Reading a minibinder interface one step at a time

The target is a Next to BRCA1 central domain-containing protein from a Chloroflexota bacterium, possibly just one domain of it: MEQQGGVPQLRPLVRILATGCRSLGTSGQWTVSWRIDNLGDRPLEILSAWLPHDKFYSQRRQFDPGLQLPAGGTVDLDLPVACQEPPGARVENAFVILQLVLMGQTWRAFARHLITVDSAGVPQPHCQAISVHPVGVASNGGTSEE

The starting binder has 70 residues: MEEIEEKVVVIEVPESVASRPGFSPRQLLYDHFPDIYFTDEDYQLLDVEKIGDRVIFYIFIPRNRNRRRR

Backbone model:
């Protein structure tokens, strides 16, 4: 257990993959499914998820109790999504936002998606990138209390 | 021409600053990137969280924008 100066901050390591999209029976209303993998060696908890983009939208869903995601584990996440885009449309920068807990620290995960609407009018999400940020630890260079 | 790397910027300010008349997320971006001019189409506010007397802004800056200097 030797220290080499500083210990790197432990960060959530996740994979997020859209796995399905099915109609709720009303035009423009869908259940969209994601598979979320914990690629880290510590348990994660998912407290909430939401989609802020107005063209691929879901209000915040809280999990009570939180979804437990053991190290190396997988969980499926379904959200009701509003998307009324026509066949052939593309929606860029549609985010899935997760509130995560890792070893008592709260994080935001921002999963950026491209949404392509197929010929049947079904939105197909494609995760492009994920970033994670600890809550309450801002290392901004542009704003201070001064 | 080189593209600016897309990213999520996390900026924390005191609640007293965030409550000032005329405050906007664009002002935070000017403070963080003083050489870049931002229009309303140059960023997305993803999330705002208040923790105690602090407010945290999560702002996405997309790639593929021709940004002008201020």
């Amino acid at each position: 257990m030797e220290q080499q100066g500083g210990v790197p901050q432990l960060r959530p390591l996740v994979r997020i993959l859209a796995t399905g999209c099915r109609s709720l029976g009303t035009s423009g209303q869908w259940t969209v499914s994601w598979r979320i993998d914990n690629l880290g060696d510590r348990p994660l908890e998912i407290l909430s998820a939401w989609l802020p983009h107005d063209k691929f939208y879901s209000q915040r869903r809280q999990f009570d109790p939180g979804l437990q995601l053991p190290a190396g584990g997988t969980v499926d996440l379904d959200l009701p999504v509003a998307c009324q885009e026509p066949p052939g449309a593309r929606v860029e920068n549609a985010f899935v936002i997760l509130q995560l807990v890792l070893m008592g620290q709260t994080w935001r995960a921002f999963a950026r998606h491209l949404i392509t609407v197929d010929s049947a009018g079904v939105p197909q999400p494609h995760c492009q990138a994920i970033s994670v940020h600890p809550v309450g630890v801002a290392s901004n260079g542009g704003t201070s209390e001064e | 021409m080189e593209e600016i790397e897309e990213k999520v910027v996390v900026i924390e300010v005191p609640e007293s600053v965030a409550s000032r008349p005329g405050f906007s997320p664009r002002q935070l971006l000017y403070d963080h990137f003083p050489d870049i001019y931002f229009t309303d189409e140059d960023y997305q506010l993803l999330d705002v969280e208040k923790i105690g007397d602090r407010v945290i802004f999560y702002i996405f800056i997309p790639r593929n924008r021709n940004r002008r200097r201020r």

The site lies mostly on the target's strands, where Trp50, Phe95 and Phe110 offer aromatic surface, Arg108 and Arg112 carry positive charge, and Asn93 and His133 add polar groups. The target's Val135 sits in an adjoining loop. The binder meets this surface with side chains from three strands. All structures and binding outcomes here are computed, and none has experimental support. Each step makes one or more replacements in the incumbent, the best design up to that point.

We begin with p.Glu49Lys, on the binder's second strand, where the glutamate forms a salt bridge with the target's Arg108. Does predicted binding drop? Yes, it drops, and the starting design stays. The binder adopts a different pose, with Lys49 near the target's Arg112. Losing a salt bridge and bringing a positive charge to an arginine-bearing surface probably both count against it.

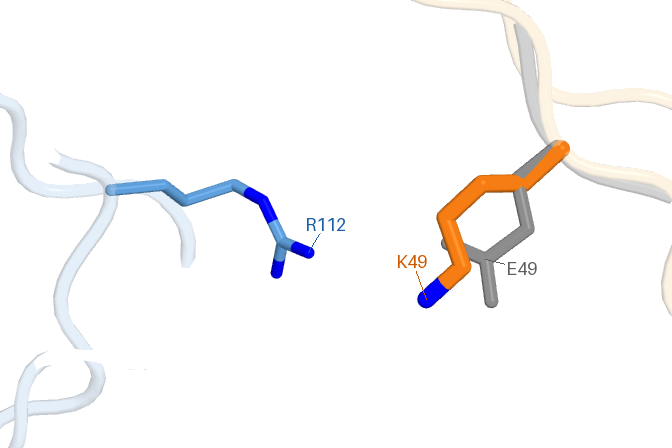
p.Glu49Lys near the target's Arg112, with the old binder laid onto the new pose, the old side chain in gray, the new one in orange and target residues in blue. The close-ups each come from a single predicted structure, whose polar contacts are dashed; the description keeps to bonds found in a majority of the models.

Next, p.Glu49Gln keeps the shape of that same bridging glutamate but removes its charge. Is this a predicted improvement over the incumbent? No, it is on par, and it is not kept. Gln49 hydrogen-bonds to the target's Arg108, which seems to be an adequate substitute here.

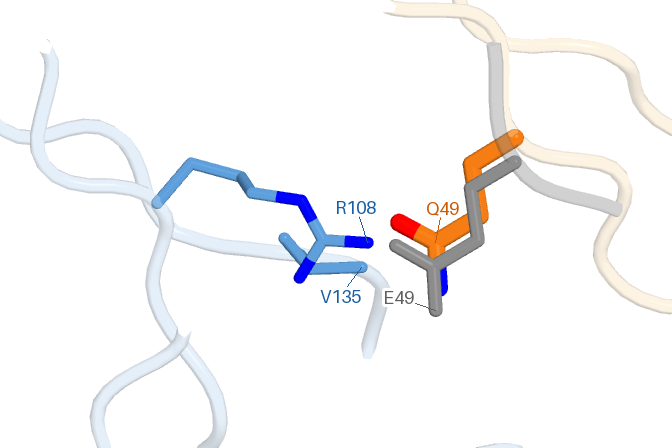
p.Glu49Gln with the target's Arg108 and Val135.

On the binder's third strand, Tyr58 rests against the target's Arg108 and Phe110. Could p.Tyr58Phe weaken the interaction? Unlikely; it is predicted to strengthen it, and this variant becomes the incumbent. Phe58 touches the same two residues. The ring apparently does the useful work, and the hydroxyl may have been costly to bury, though the contacts alone do not show this.

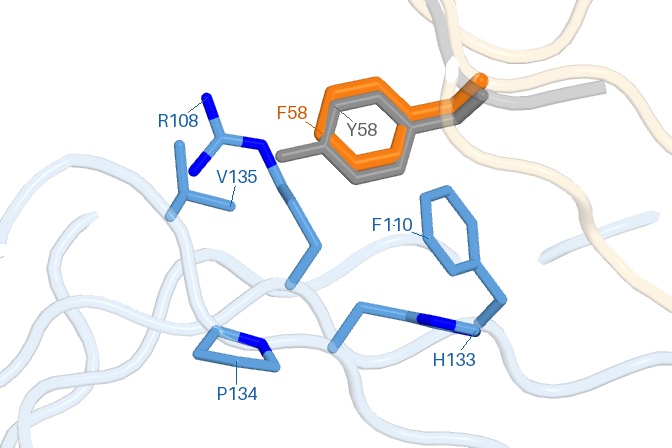
p.Tyr58Phe among the target's Arg108, Phe110, His133, Pro134 and Val135.

Consider p.Asp40Glu, which lengthens an acidic binder loop residue that has no lasting contact with the target. Does modelled binding fall? No, it holds steady, and Asp40 stays. The glutamate finds no regular partner either.

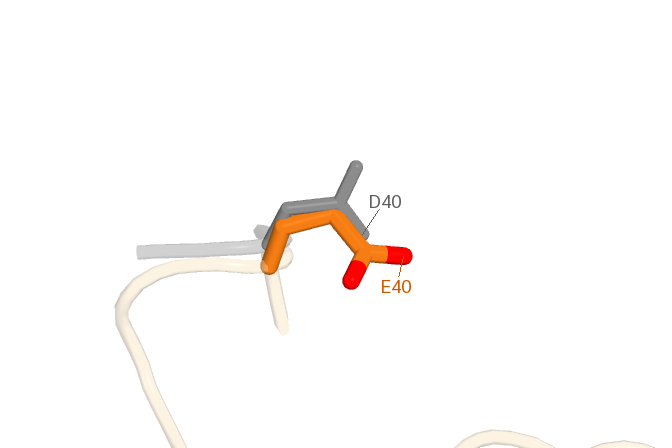
p.Asp40Glu, with no target residue close enough to draw.

Now p.Glu49Gln returns, this time alongside Phe58, again replacing the glutamate that pairs with the target's Arg108. Does it improve on the incumbent? No, the prediction is a large step backward. The pose changes, and Gln49 only grazes the target's Arg112. The salt bridge may help settle the binder's position, although the same replacement was tolerated earlier.

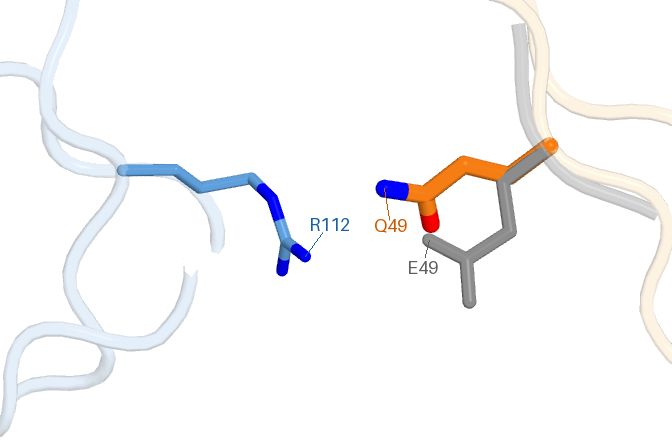
p.Glu49Gln and the target's Arg112, with the old binder laid onto the new pose.

The pair p.Ile36Tyr + p.Asn66Leu alters two binder loop residues, neither in regular contact with the target. Could it weaken the interaction? Unlikely; computed binding stays similar, and the pair is set aside. Neither new side chain engages the target, so their nonpolar surface has no evident use at the interface.

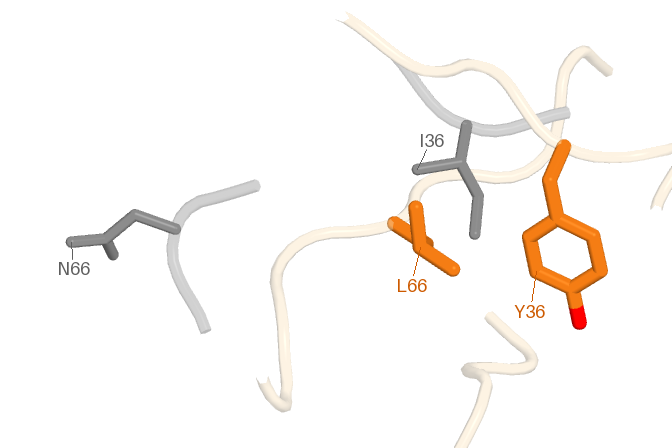
p.Ile36Tyr + p.Asn66Leu, with no target residue within drawing range.

With p.Phe58Val, a small branched side chain replaces the binder ring lying against the target's Arg108 and Phe110. Does predicted binding drop? Yes, sharply, so Phe58 stays. The variant cannot be placed on the target with confidence. Since tyrosine and phenylalanine both reach those partners, valine probably lacks the length and flat face needed.

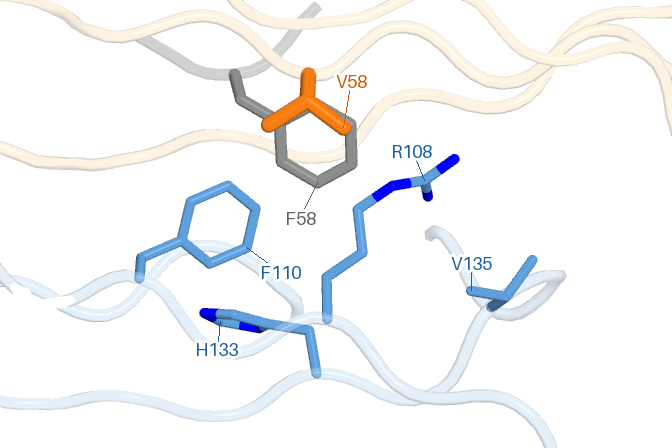
p.Phe58Val with the target's Arg108, Phe110, His133 and Val135.

The next step is p.Glu5Arg + p.His32Arg, in a binder loop and the binder's second helix, where neither original residue keeps a contact with the target. Is it an improvement? Yes, a predicted improvement, and both replacements are carried forward. Neither arginine engages the target, but the binder's Glu49 now also touches the target's Val135. The effect may be indirect, and it cannot be assigned to either replacement alone.

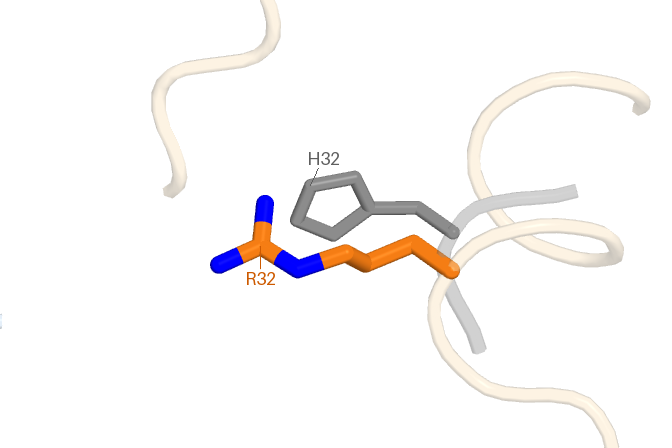
p.His32Arg, with no target residue near enough to show.

On the binder's second strand, Glu49 now meets the target's Arg108 and Val135, while Ile51 lies against the target's Val135 and Gly136. Could p.Glu49Phe + p.Ile51Phe weaken the interaction? Yes, it is expected to weaken it greatly, and the incumbent stands. No reliable pose emerges. The lost salt bridge, crowding by two rings near the target's loop, or both could be responsible.

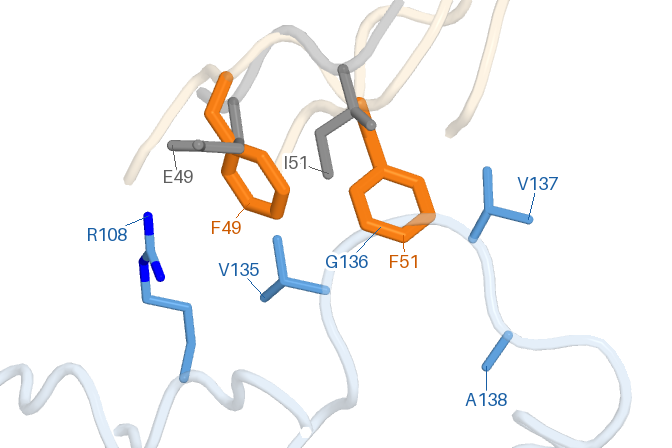
p.Glu49Phe + p.Ile51Phe laid onto the earlier design's pose, beside the target's Arg108, Val135, Gly136, Val137 and Ala138.

Take p.Glu49Gln in this incumbent, where the glutamate bridges to the target's Arg108 and touches its Val135. Does computed binding decline? Yes, it declines, and Glu49 is retained. Glutamine preserves the Val135 contact and hydrogen-bonds to Arg108. A neutral partner may hold the arginine less firmly, though that does not always show in the outcome.

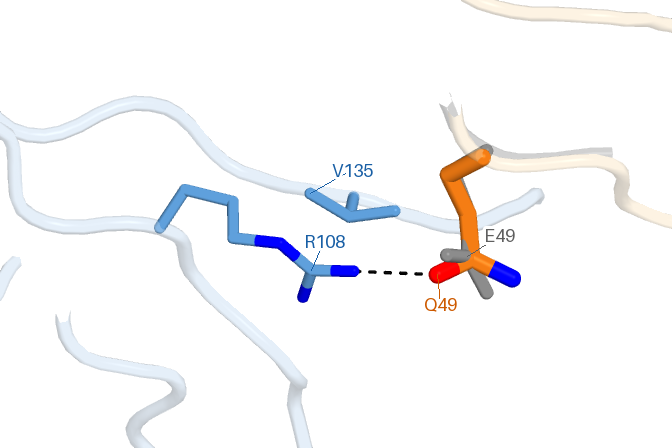
p.Glu49Gln beside the target's Arg108 and Val135.

Near the binder's N terminus, p.Glu3Asp shortens a loop residue that makes no persistent contact with the target. Is the variant better than the incumbent? Yes, it is predicted to bind better, and it takes over. Asp3 has no stable target partner either, so the contacts leave the gain unexplained.

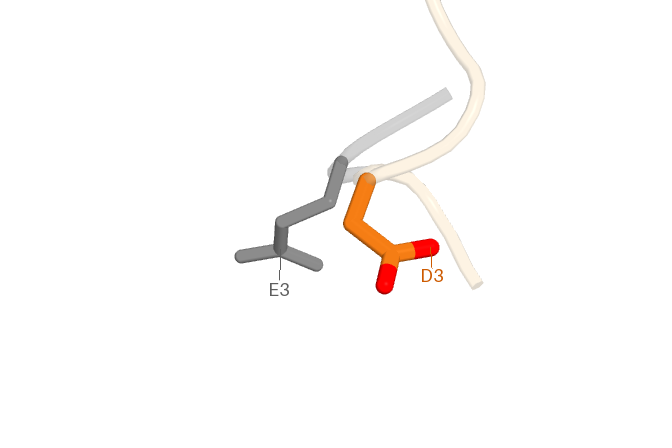
p.Glu3Asp, with no target residue close enough to appear.

In p.Ser24Thr + p.Glu49Gln, a binder loop serine with no regular target contact changes together with the glutamate that meets the target's Arg108 and Val135. Could the pair weaken the interaction? Unlikely; the prediction is much the same, and neither is adopted. Thr24 does not engage the target, while Gln49 hydrogen-bonds to Arg108 and still touches Val135, apparently covering for the glutamate.

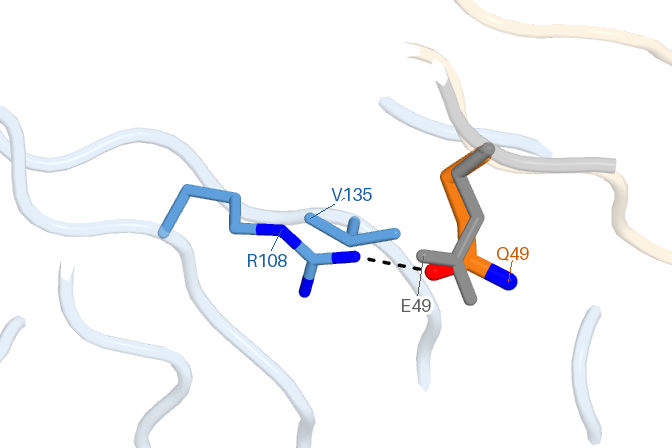
p.Glu49Gln from the paired step, with the target's Arg108 and Val135.

Now judge p.Glu49Gln alone, removing the same salt bridge from the same incumbent. Does predicted binding drop? No, it holds steady, and the incumbent is unchanged. Gln49 again hydrogen-bonds to the target's Arg108 and touches its Val135, so Thr24 is not needed for this tolerance. Across these designs, glutamine sometimes matches glutamate and sometimes falls short, but never beats it.

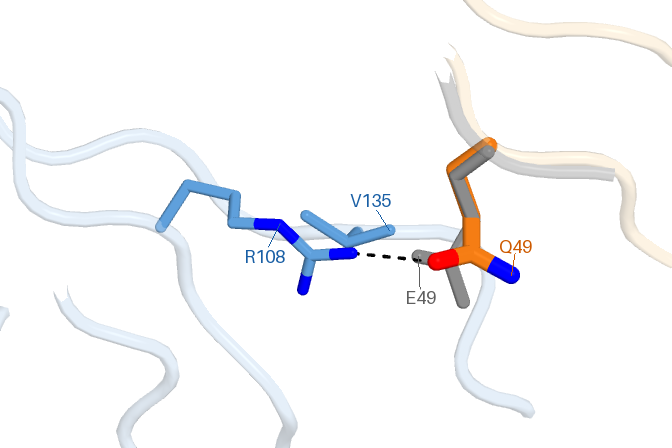
p.Glu49Gln on its own, with the target's Arg108 and Val135.

The replacement p.Lys50Pro falls in the binder's second strand, at a residue with no sustained target contact. Is it an improvement? No, modelled binding is on par, and Lys50 stays. Pro50 does not engage the target either. Proline often disturbs strands because it lacks a backbone NH, but no cost is apparent here.

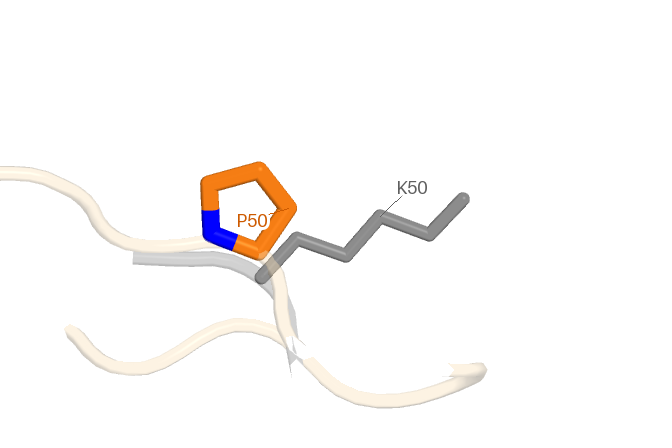
p.Lys50Pro, with no target residue in drawing range.

On that same strand, the binder's Leu46 nestles against the target's Phe95 and Phe110. Could p.Leu46Trp weaken the interaction? Yes, the predicted weakening is severe, and leucine is kept. The variant has no dependable placement on the target. Tryptophan is probably too bulky for the space beside those two rings, even though it suits their nonpolar character.

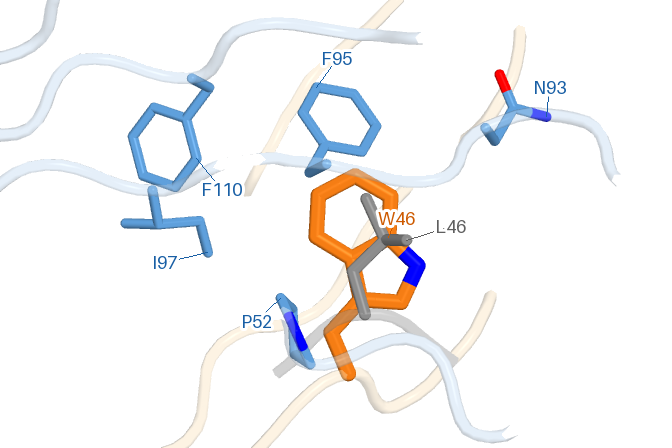
p.Leu46Trp among the target's Pro52, Asn93, Phe95, Ile97 and Phe110.

On the binder's first strand, p.Glu6Lys reverses the charge of a residue that forms a salt bridge with the target's Arg112. Does computed binding fall? Yes, steeply, so Glu6 remains. Lys6 sits close to Arg112, which likely turns an attraction into a repulsion.

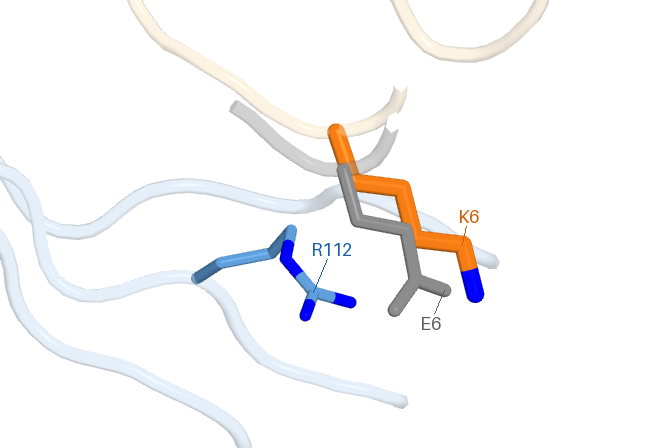
p.Glu6Lys next to the target's Arg112.

In the binder's second helix, p.Gln27Arg adds a positive charge where the glutamine has no consistent target contact. Is this an improvement over the incumbent? No, it is predicted to be on par, and it is not carried forward. Arg27 does not engage the target. Elsewhere, the binder's Arg65 gains a salt bridge with the target's Glu92, without evident net benefit.

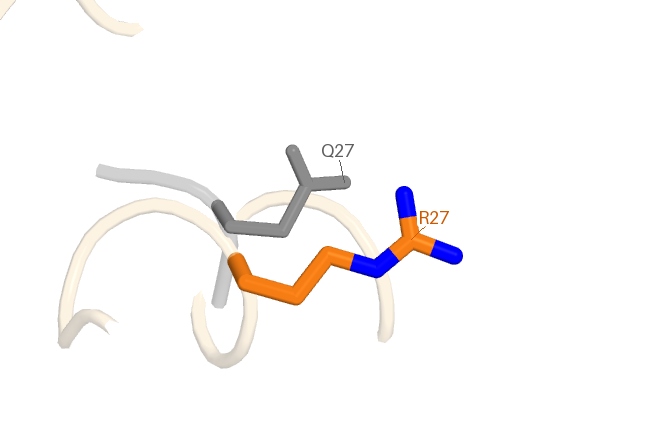
p.Gln27Arg, with no target residue near enough to draw.

The best design overall carries p.Glu3Asp + p.Glu5Arg + p.His32Arg + p.Tyr58Phe. It has a confidently modelled interface and is predicted to bind far better than the start: MEDIREKVVVIEVPESVASRPGFSPRQLLYDRFPDIYFTDEDYQLLDVEKIGDRVIFFIFIPRNRNRRRR

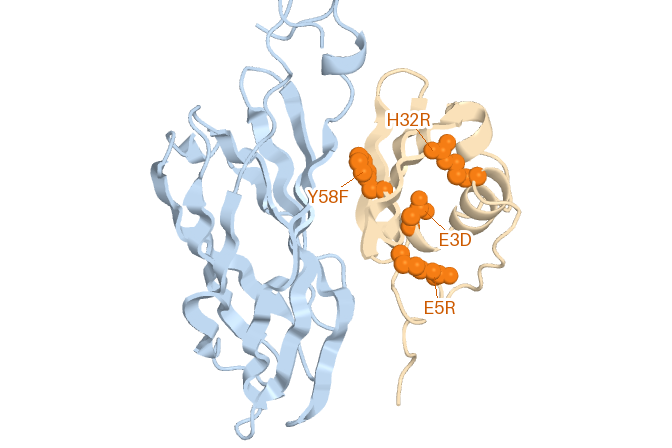
The whole final complex, with the target in pale blue, the binder in pale orange and the side chains that differ from the start as orange spheres.

The predictions favor a binder whose strands combine well-fitted nonpolar side chains with acids facing the target's arginines. Binder position 58 wants an aromatic ring against the target's Arg108 and Phe110, preferably phenylalanine, and position 46 suits leucine against the target's Phe95 and Phe110. Glutamate is favored at binder position 6 for the target's Arg112 and at position 49 for its Arg108, where glutamine is an inconsistent substitute.

Other modelled contacts support these, though none is tested on its own. The binder's Asp47 bridges to the target's Arg60 and Arg108 and touches its Trp50 and Phe110, and the binder's Gln44 hydrogen-bonds to the backbone of the target's Asn93. The binder's Phe60 meets the target's Asn93, Phe95 and Arg112. Its Val8 and Val10 lie against the target's His133, with Val8 also reaching Phe110, and its Ile51 and Ile56 touch the target's Val135.

Replacements away from the interface are often neutral, and the predicted gains at binder position 3 and at 5 and 32 together offer no clear chemical rule. What the predictions argue against is clearer: lysine at binder position 6 or 49, valine at 58, tryptophan at 46, and phenylalanines at 49 and 51 together.